Designing an antibody Fv against a ChrR-like cupin

The target is a ChrR-like cupin domain-containing protein from Pseudomonadota: MRHAAGSPPAACPPKEITMIHFTNAQREFAETGIHGIRFASIWGENGNGSDFIEFKAGARFPLHDHEGPEEILMISGRIRFGDLELSAGDYLKIGPGEQHDAQALEDSLFFLAHLGAAVLKE

The starting Fv, with its heavy and light chains each numbered sequentially, is: VH: QVQLVQSGAEVKKPGASVKVSCKASGYIFTKYQINWMRQAPGQGLEWMGWILPHRYITTYADKFQGRVTFTLDTSISTAYMELSRLRSDDTAVYYCARYDFGSGGRELTVIWGQGTLVTVSS VL: DVVMTQSPLSLPVTLGQPASISCRSSQSVVDSNGYTYLHWYLQKPGQSPQLLIYEVSKRASGVPDRFSGSGSGTDFTLKISRVEAEDVGVYYCMQDLYVRYTFGQGTKLEIK

A model of the two together, with the target as the first chain:
Amino acid sequence: MRHAAGSPPAACPPKEITMIHFTNAQREFAETGIHGIRFASIWGENGNGSDFIEFKAGARFPLHDHEGPEEILMISGRIRFGDLELSAGDYLKIGPGEQHDAQALEDSLFFLAHLGAAVLKE
Amino acid sequence: QVQLVQSGAEVKKPGASVKVSCKASGYIFTKYQINWMRQAPGQGLEWMGWILPHRYITTYADKFQGRVTFTLDTSISTAYMELSRLRSDDTAVYYCARYDFGSGGRELTVIWGQGTLVTVSS
Amino acid sequence: DVVMTQSPLSLPVTLGQPASISCRSSQSVVDSNGYTYLHWYLQKPGQSPQLLIYEVSKRASGVPDRFSGSGSGTDFTLKISRVEAEDVGVYYCMQDLYVRYTFGQGTKLEIK
């Protein structure tokens, strides 16, 4: 199907499939804007990416929606994602549109891979 | 050094949309929240929402939910605010601000854009 | 959302005299670690707002020491010990503890 304007949109550039090497020394935490929650970007583009996420004990990420899946691997601490509690070594995958909150029960660190944007609902 | 430069003044009819740009320079664009505020003539400041560019995390004030959208073009370090279905009471100066979120006793620093006047008149 | 209520909304002051502005929040703005996320902004005529006080009582860089903030829980005060002509403008309290930030209505300070 062709555009009414007479030209197709520019094709998206081919996805670059490139090895990303990220060392512990490269971790630089920045504020999320939610008190007690920081992130260290590994890579990111248009809402896609991978991060390390740091929660202080008691910090809560509010109920949110997200366009794509989230994959979580707990590194240390304890966090409740919705009604599920994760500890070090635990894995959780959350599907697109499966809204949830998260609250740290103790100081915590996890790896997050995500596709798409997130919108806070509270 | 750190600068936010907004697009120029706009005049719109009721029912139209407006898209205000906010070009950032002098820092790593993806590390800091961008907040949007507005101020109607003779009125107080009104918070519209924020976006964290790294992940496209957004939150919107309830009043604007469904009418406002924040977007980004990270290739040119620019944030956008689009407000749809304009009414005459949307006439205001619109500000973007870089928010270096002060958590746990850290100094809050906020860098404001110069403001963009949007006039909505029939 | 947290409602921030300022008083007075209009504050005429004689040069050199003190001024005091009150702000009350509808909910606590204190986090679980005891930090209070209540801030004050000044918007001078024709300018963008500027941060004045953060976390109740801490002055932002470049802010003169005649400005001081105090309060706890839900009740907060901004004081100017001796008002100068350059202090004219609208003062806002603001909270960012919650993800939806809120401003007070503003207090317009004018010289009598």
């Amino acid at each position: 199907m062709r555009h009414a304007a007479g030209s197709p949109p520019a094709a998206c550039p081919p996805k670059e499939i490139t090895m990303i090497h990220f060392t512990n020394a490269q971790r630089e935490f920045a504020e999320t804007g939610i008190h007690g929650i920081r992130f260290a970007s590994i890579w990111g583009e248009n809402g896609n990416g991978s991060d390390f996420i740091e929660f202080k004990a008691g910090a809560r990420f509010p109920l949110h929606d997200h366009e794509g899946p989230e994959e979580i691997l707990m590194i240390s601490g304890r966090i409740r994602f919705g009604d599920l509690e994760l500890s070090a070594g635990d894995y959780l995958k959350i599907g697109p549109g499966e809204q949830h909150d998260a609250q740290a029960l103790e100081d915590s660190l996890f790896f997050l891979a995500h596709l798409g944007a997130a919108v806070l609902k509270e | 050094q750190v600068q936010l430069v907004q697009s120029g003044a706009e005049v719109k009819k009721p029912g139209a949309s407006v898209k205000v740009s906010c070009k950032a320079s002098g820092y790593i664009f993806t590390k800091y929240q961008i907040n949007w505020m507005r101020q109607a003539p003779g009125q107080g400041l009104e918070w519209m929402g924020w976006i964290l560019p790294h992940r496209y995390i957004t939150t919107y004030a309830d009043k604007f939910q469904g009418r406002v959208t924040f977007t980004l073009d990270t290739s040119i370090s620019t944030a956008y605010m689009e407000l749809s279905r304009l009414r005459s009471d949307d006439t205001a100066v619109y500000y973007c601000a870089r928010y270096d979120f002060g958590s746990g006793g850290r100094e809050l620093t906020v860098i404001w854009g110069q403001g963009t006047l949007v006039t909505v008149s029939s | 959302d947290v409602v921030m209520t300022q008083s007075p909304l209009s504050l005429p002051v004689t040069l050199g005299q003190p001024a005091s502005i009150s702000c009350r929040s509808s909910q606590s703005v204190v986090d679980s670690n005891g930090y209070t996320y209540l801030h004050w902004y000044l918007q001078k005529p024709g300018q963008s707002p500027q941060l004045l006080i953060y976390e109740v009582s801490k002055r932002a860089s470049g802010v003169p020491d005649r400005f001081s903030g105090s309060g706890s829980g839900t009740d907060f005060t901004l004081k100017i010990s001796r008002v100068e002509a350059e202090d004219v403008g609208v003062y806002y309290c603001m909270q960012d503890l919650y993800v939806r930030y809120t401003f007070g209505q503003g207090t317009k300070l004018e010289i009598k």

Every structure and binding effect here is computed, not measured.

Problem. In the starting design, light S32, L97 and Y101 only graze target A57, H35 and G33, respectively. Tighter or looser binding after light S32N + L97H + Y101F?

Solution. Neither, really, by prediction. None of the new side chains holds a steady target contact. Heavy Q33 gains a hydrogen bond to the target T32 backbone, while heavy F101 leaves target H35 and heavy R106 loses its salt bridge to target E31. The replaced residues probably contribute little. The starting Fv remains the working design.

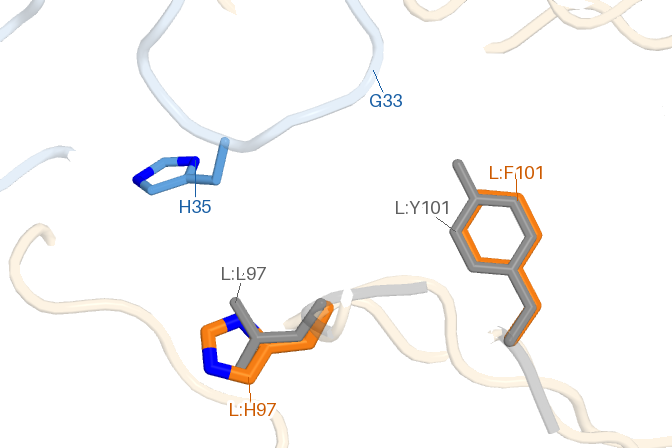
Light L97H + Y101F near target G33 and H35, with old side chains gray, new ones orange and target residues blue. Here and below, any dashes link polar atoms that lie close in one sampled model; some don't hold up in repeat predictions, and the text doesn't count them.

Problem. Heavy T58 forms backbone-to-backbone hydrogen bonds with target A118 and L120. Heavy F101 rests against target E31, G33 and H35, and light Y37 also meets that histidine. Say whether heavy T58L + heavy F101N + light Y37K raises binding.

Solution. It doesn't; it lowers predicted binding. Heavy L58 keeps the backbone bonds and adds contact with target A117 and V119. However, heavy N101 only brushes target E31 and G33, light K37 has no lasting contact, and light D96 loses its bond to target H35. Removing aromatic rings from this target loop may be the cost, though no substitution is tested alone.

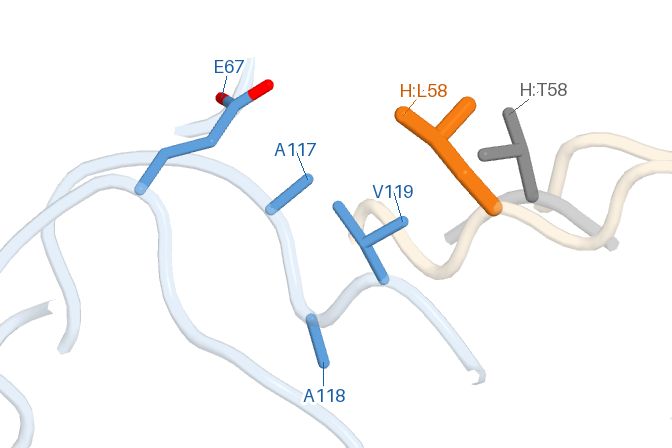
Heavy T58L beside target A117, A118 and V119.

Problem. Heavy T58 pairs with the target backbone at A118 and L120, light R100 hydrogen-bonds to the target E122 backbone, and light Y101 grazes target G33. Would heavy T58V + light R100Y + light Y101K be a gain or a loss for binding?

Solution. A predicted loss. Heavy V58 preserves the pairing, but light Y100 merely skims target E122, and light K101 stays marginal at target G33. Among other shifts, heavy R55 loses a hydrogen bond to target H114. The contacts do not single out a cause.

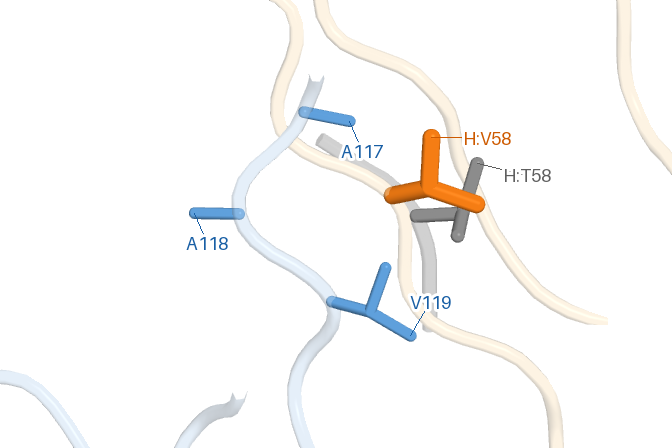
Heavy T58V with target A117, A118 and V119.

Problem. Heavy I57, in CDR-H2, leans on target L120. Would heavy I57L be a step backward for this binder?

Solution. No, a predicted step forward. Heavy L57 reaches target F61, A118 and V119 as well as L120. Nearby, heavy H54 gains a hydrogen bond to target S41, and heavy R55 loses its bond to target H114. Leucine is the same size as isoleucine but branches farther from the backbone, which apparently suits this hydrophobic patch. Heavy I57L enters the working design.

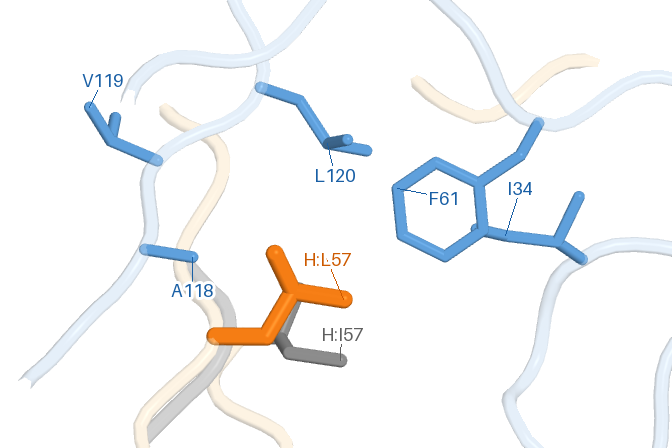
Heavy I57L among target I34, F61, A118, V119 and L120.

Problem. Light R100, in CDR-L3, donates a hydrogen bond to the target E122 backbone. Is light R100I worth making?

Solution. Not for binding; no real change is expected. Light I100 hardly reaches target E122, and light D96 and L97 lose contact with target H35. In exchange, the heavy G105 backbone bonds to target E31 and light Y98 meets target P62. The arginine's bond to the end of the target chain seems dispensable.

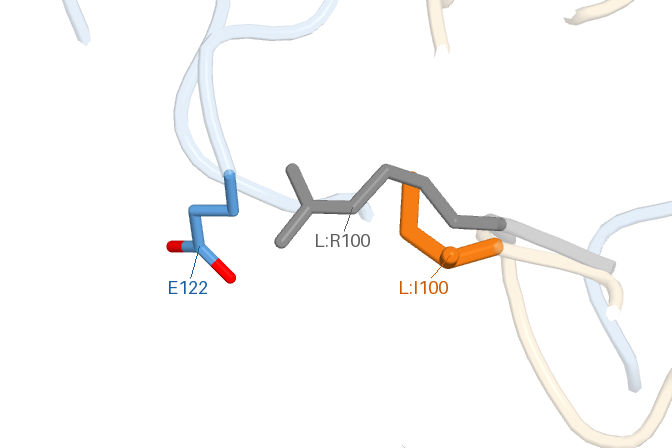
Light R100I next to target E122.

Problem. Heavy T58 pairs with target A118 and L120 and now also bonds through its hydroxyl to the A118 backbone. Heavy S103 grazes target E31, while light Y37 lies against target H35 and hydrogen-bonds to it. Does the heavy T58I + heavy S103D + light Y37L variant bind less well than the working design?

Solution. No, about as well in the prediction. Heavy I58 keeps the pairing and touches target V119, and heavy D103 remains marginal. Light L37, D96 and L97 let go of target H35, but light D31 and S32 engage it, which may compensate. The working design is unchanged.

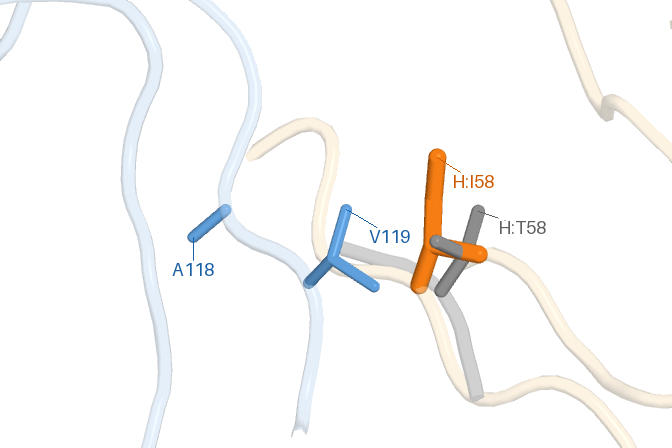
Heavy T58I alongside target A118 and V119.

Problem. Heavy W50, in CDR-H2, lies against target I34 and L120. Tighter or looser binding after heavy W50Y?

Solution. Neither, really, as modelled. Heavy Y50 contacts target G33 and hydrogen-bonds to the target T32 backbone, while neighbouring CDR-H2 contacts rearrange. A new polar bond plausibly offsets the lost hydrophobic packing. The tryptophan stays.

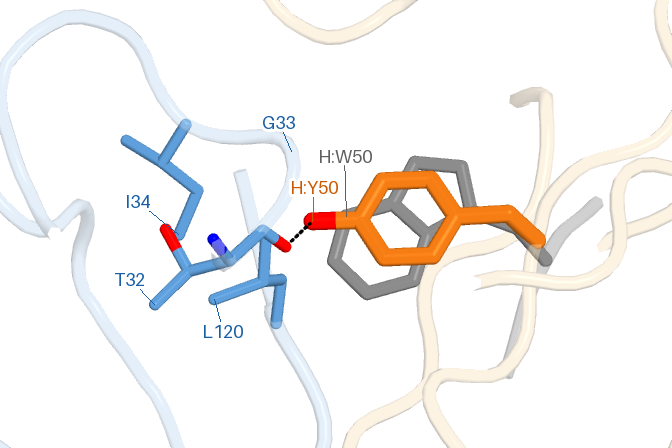
Heavy W50Y with target T32, G33, I34 and L120.

Problem. Heavy R55 forms a salt bridge with target E70, rests on target H114 and bonds to the target G116 backbone. Heavy S103 brushes target E31, and light L97 sits against target H35. Say whether heavy R55K + heavy S103N + light L97V raises binding.

Solution. It doesn't; computed binding falls. Heavy K55 trades the arginine's contacts for a salt bridge to target D51. Heavy N103 gains packing and a hydrogen bond at target E31, while light V97 scarcely reaches target H35. Lysine lacks arginine's broad, flat end and valine is shorter than leucine, so lost packing is a plausible cause, but their effects cannot be separated.

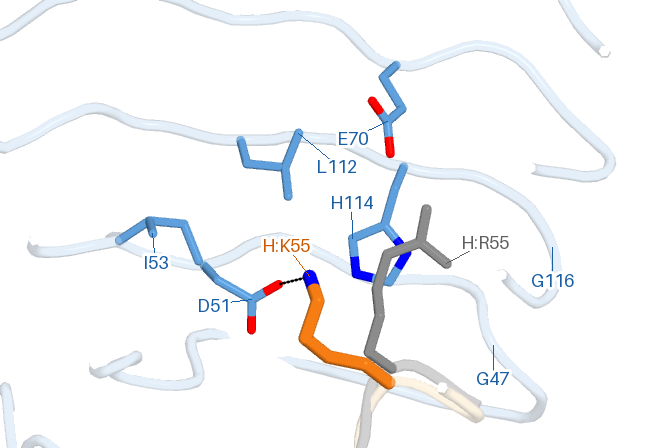
Heavy R55K among target D51, E70, H114 and G116.

Problem. Heavy L57 nestles against target F61, A118, V119 and L120. Would heavy L57W be a gain or a loss for binding?

Solution. A large predicted loss. Heavy W57 still meets target F61 and A118 and reaches T32, but gives up V119 and L120. Contacts gained elsewhere do not rescue it. Since leucine outperforms both isoleucine and tryptophan, this site appears to select for shape, and the rigid indole is probably too bulky.

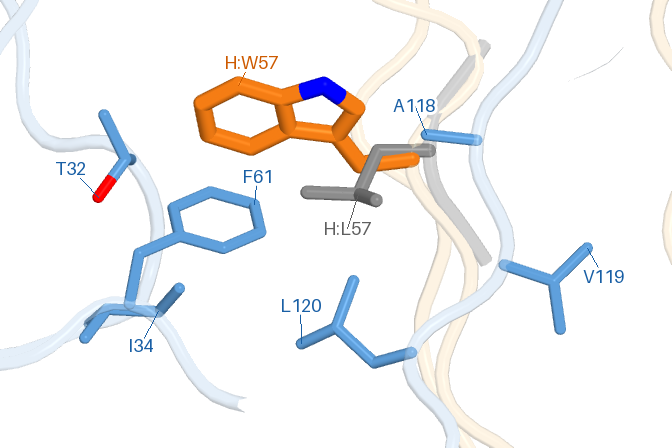
Heavy L57W amid target T32, F61, A118, V119 and L120.

Problem. Heavy Y56 touches target N46, G47 and A117, and its backbone bonds to that of target A118. Would heavy Y56F be a step backward?

Solution. No, the prediction is more like standing still. Heavy F56 touches the same side-chain partners, although the backbone bond drops out. The tyrosine hydroxyl seems to add little, and the substitution is not kept.

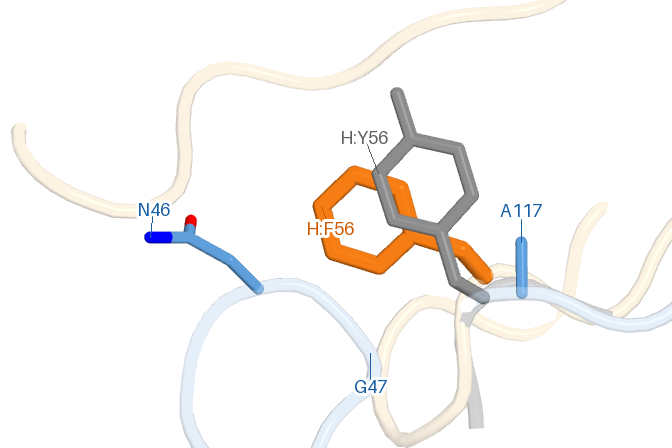
Heavy Y56F near target N46, G47 and A117.

Problem. Heavy R55 engages target E70, H114 and the G116 backbone. Is heavy R55S worth making?

Solution. Probably not; binding is predicted to fall. Heavy S55 makes only glancing contact with target G47, H114 and G116 through A118. Heavy Y56 also loses its backbone bond, and heavy L57 slips off target V119. Serine is likely too small to fill this space or brace the neighbouring residues.

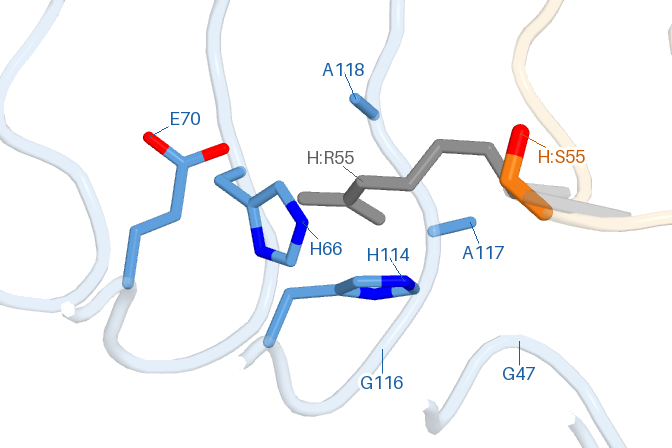
Heavy R55S with target G47, E70, H114 and G116 through A118.

Problem. The working design still has heavy R55, with its salt bridge to target E70 and contacts at target H114 and G116. Does the heavy R55F variant bind less well?

Solution. No, it is predicted to bind better. Heavy F55 settles against target F39, D51 and H114. Heavy Y56 gains a hydrogen bond to target N46, though heavy H54 leaves target S41. The salt bridge is evidently not essential. Taken with lysine and serine, this suggests that the site rewards a large, flat side chain, which phenylalanine supplies without the cost of burying a charge. Heavy R55F joins the working design.

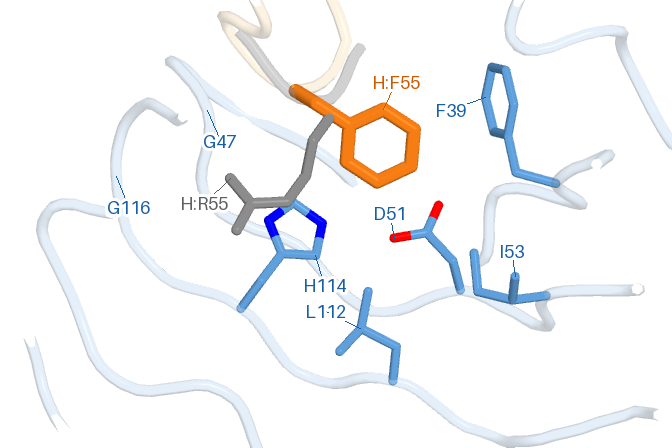
Heavy R55F among target F39, D51, I53, L112 and H114.

Problem. Heavy Y56 covers target N46, G47 and A117, hydrogen-bonds to N46 and pairs with the target A118 backbone. Heavy L108 and light D31 have no stable target contact. Tighter or looser binding after heavy Y56A + heavy L108F + light D31H?

Solution. Tighter, by prediction. Heavy A56 retains target A117 and the backbone bond, light H31 meets target H35, and heavy F108 stays out of the interface. Heavy F55 now reaches target I53 and heavy H54 regains target S41, while heavy F101 leaves target H35 and light V99 leaves target P62. The smaller alanine may let CDR-H2 seat better, or the new histidine may help; the credit cannot be assigned. All three substitutions are carried forward.

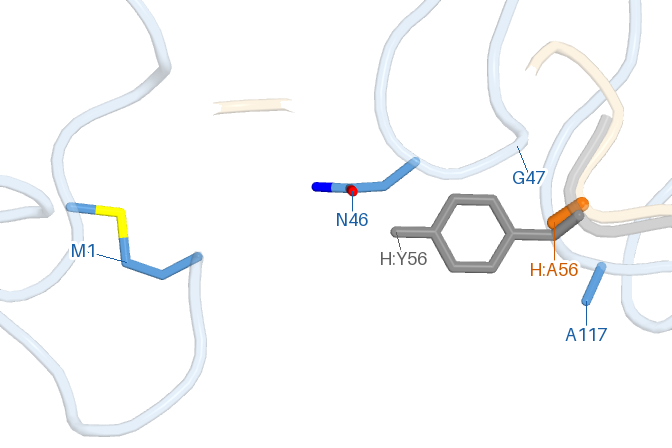
Heavy Y56A beside target N46, G47 and A117.

Problem. Heavy S103, in CDR-H3, now rests against target E31 and hydrogen-bonds to target R38. Say whether heavy S103D raises binding.

Solution. It doesn't; modelled binding is flat. Heavy D103 loses the bond to target R38 but gains packing and a hydrogen bond at target H35. It also puts a negative charge beside target E31, which may cancel any benefit. The serine stays.

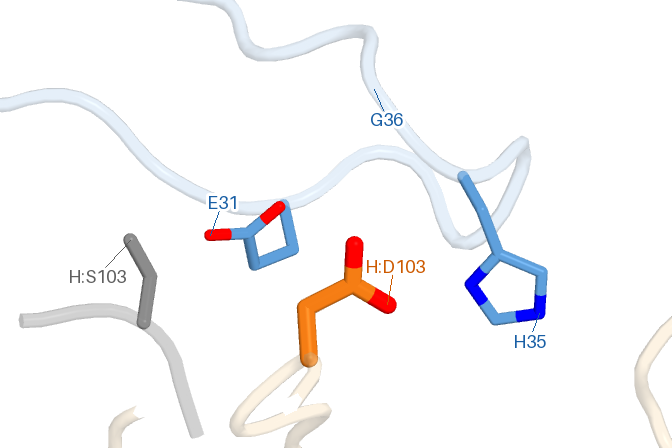
Heavy S103D near target E31, H35 and G36, with the old binder overlaid on the new pose.

Problem. Heavy F101, in CDR-H3, lies across target E31 and G33. Would heavy F101L be a gain or a loss for binding?

Solution. A computed loss. Heavy L101 keeps only target G33, and hydrogen bonds from heavy H54 to target S41 and from heavy T74 to the target N46 backbone disappear. A flat ring probably covers this loop better than a branched chain, in keeping with the earlier design carrying asparagine here.

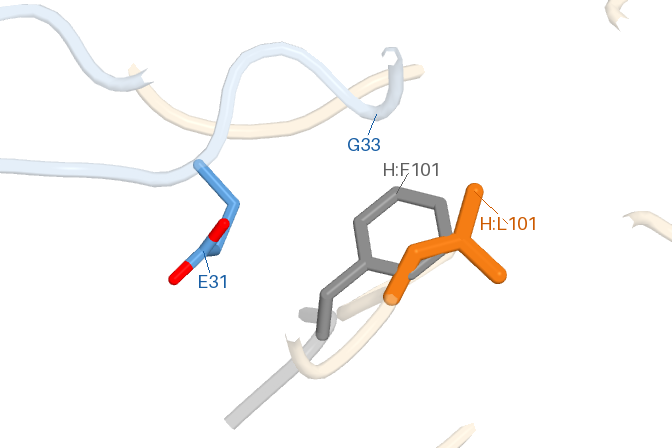
Heavy F101L with target E31 and G33.

The best design overall carries heavy R55F + Y56A + I57L + L108F and light D31H, and is predicted to bind far better than the start, with a confidently modelled interface. Its sequence is: VH: QVQLVQSGAEVKKPGASVKVSCKASGYIFTKYQINWMRQAPGQGLEWMGWILPHFALTTYADKFQGRVTFTLDTSISTAYMELSRLRSDDTAVYYCARYDFGSGGREFTVIWGQGTLVTVSS VL: DVVMTQSPLSLPVTLGQPASISCRSSQSVVHSNGYTYLHWYLQKPGQSPQLLIYEVSKRASGVPDRFSGSGSGTDFTLKISRVEAEDVGVYYCMQDLYVRYTFGQGTKLEIK

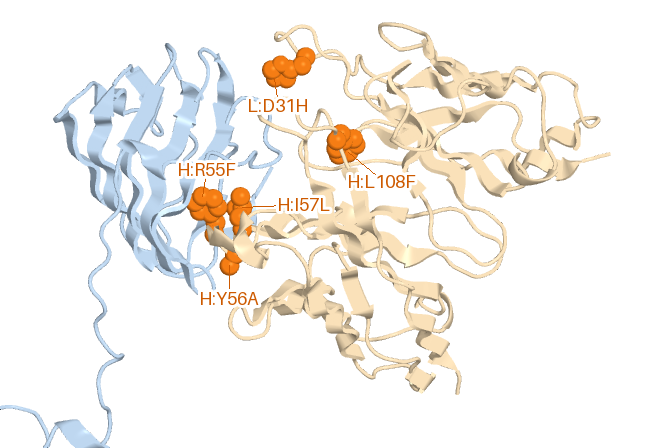
The whole final complex, with the target pale blue, the binder pale orange and side chains that differ from the start as orange spheres.

The predictions favor a binder anchored by CDR-H2. The backbone at heavy 56 and 58 pairs with the target strand at A118 and L120, and alanine is enough at heavy 56 in the final combination. Heavy 55 does best with an aromatic ring against target F39, D51, I53, L112 and H114, and heavy 57 with leucine against target F61 and A118 through L120. Around them, heavy W50 and L52 supply hydrophobic packing and heavy H54 hydrogen-bonds to target S41 and D51. On the target loop from E31 to H35, the predictions favor phenylalanine at heavy 101, with light H31, Y37 and D96 attending to target H35. They tolerate tyrosine at heavy 50, aspartate at heavy 103 and isoleucine at light 100 without rewarding them. They disfavor a small residue, and possibly lysine, at heavy 55, loss of the ring at heavy 101, and above all tryptophan at heavy 57.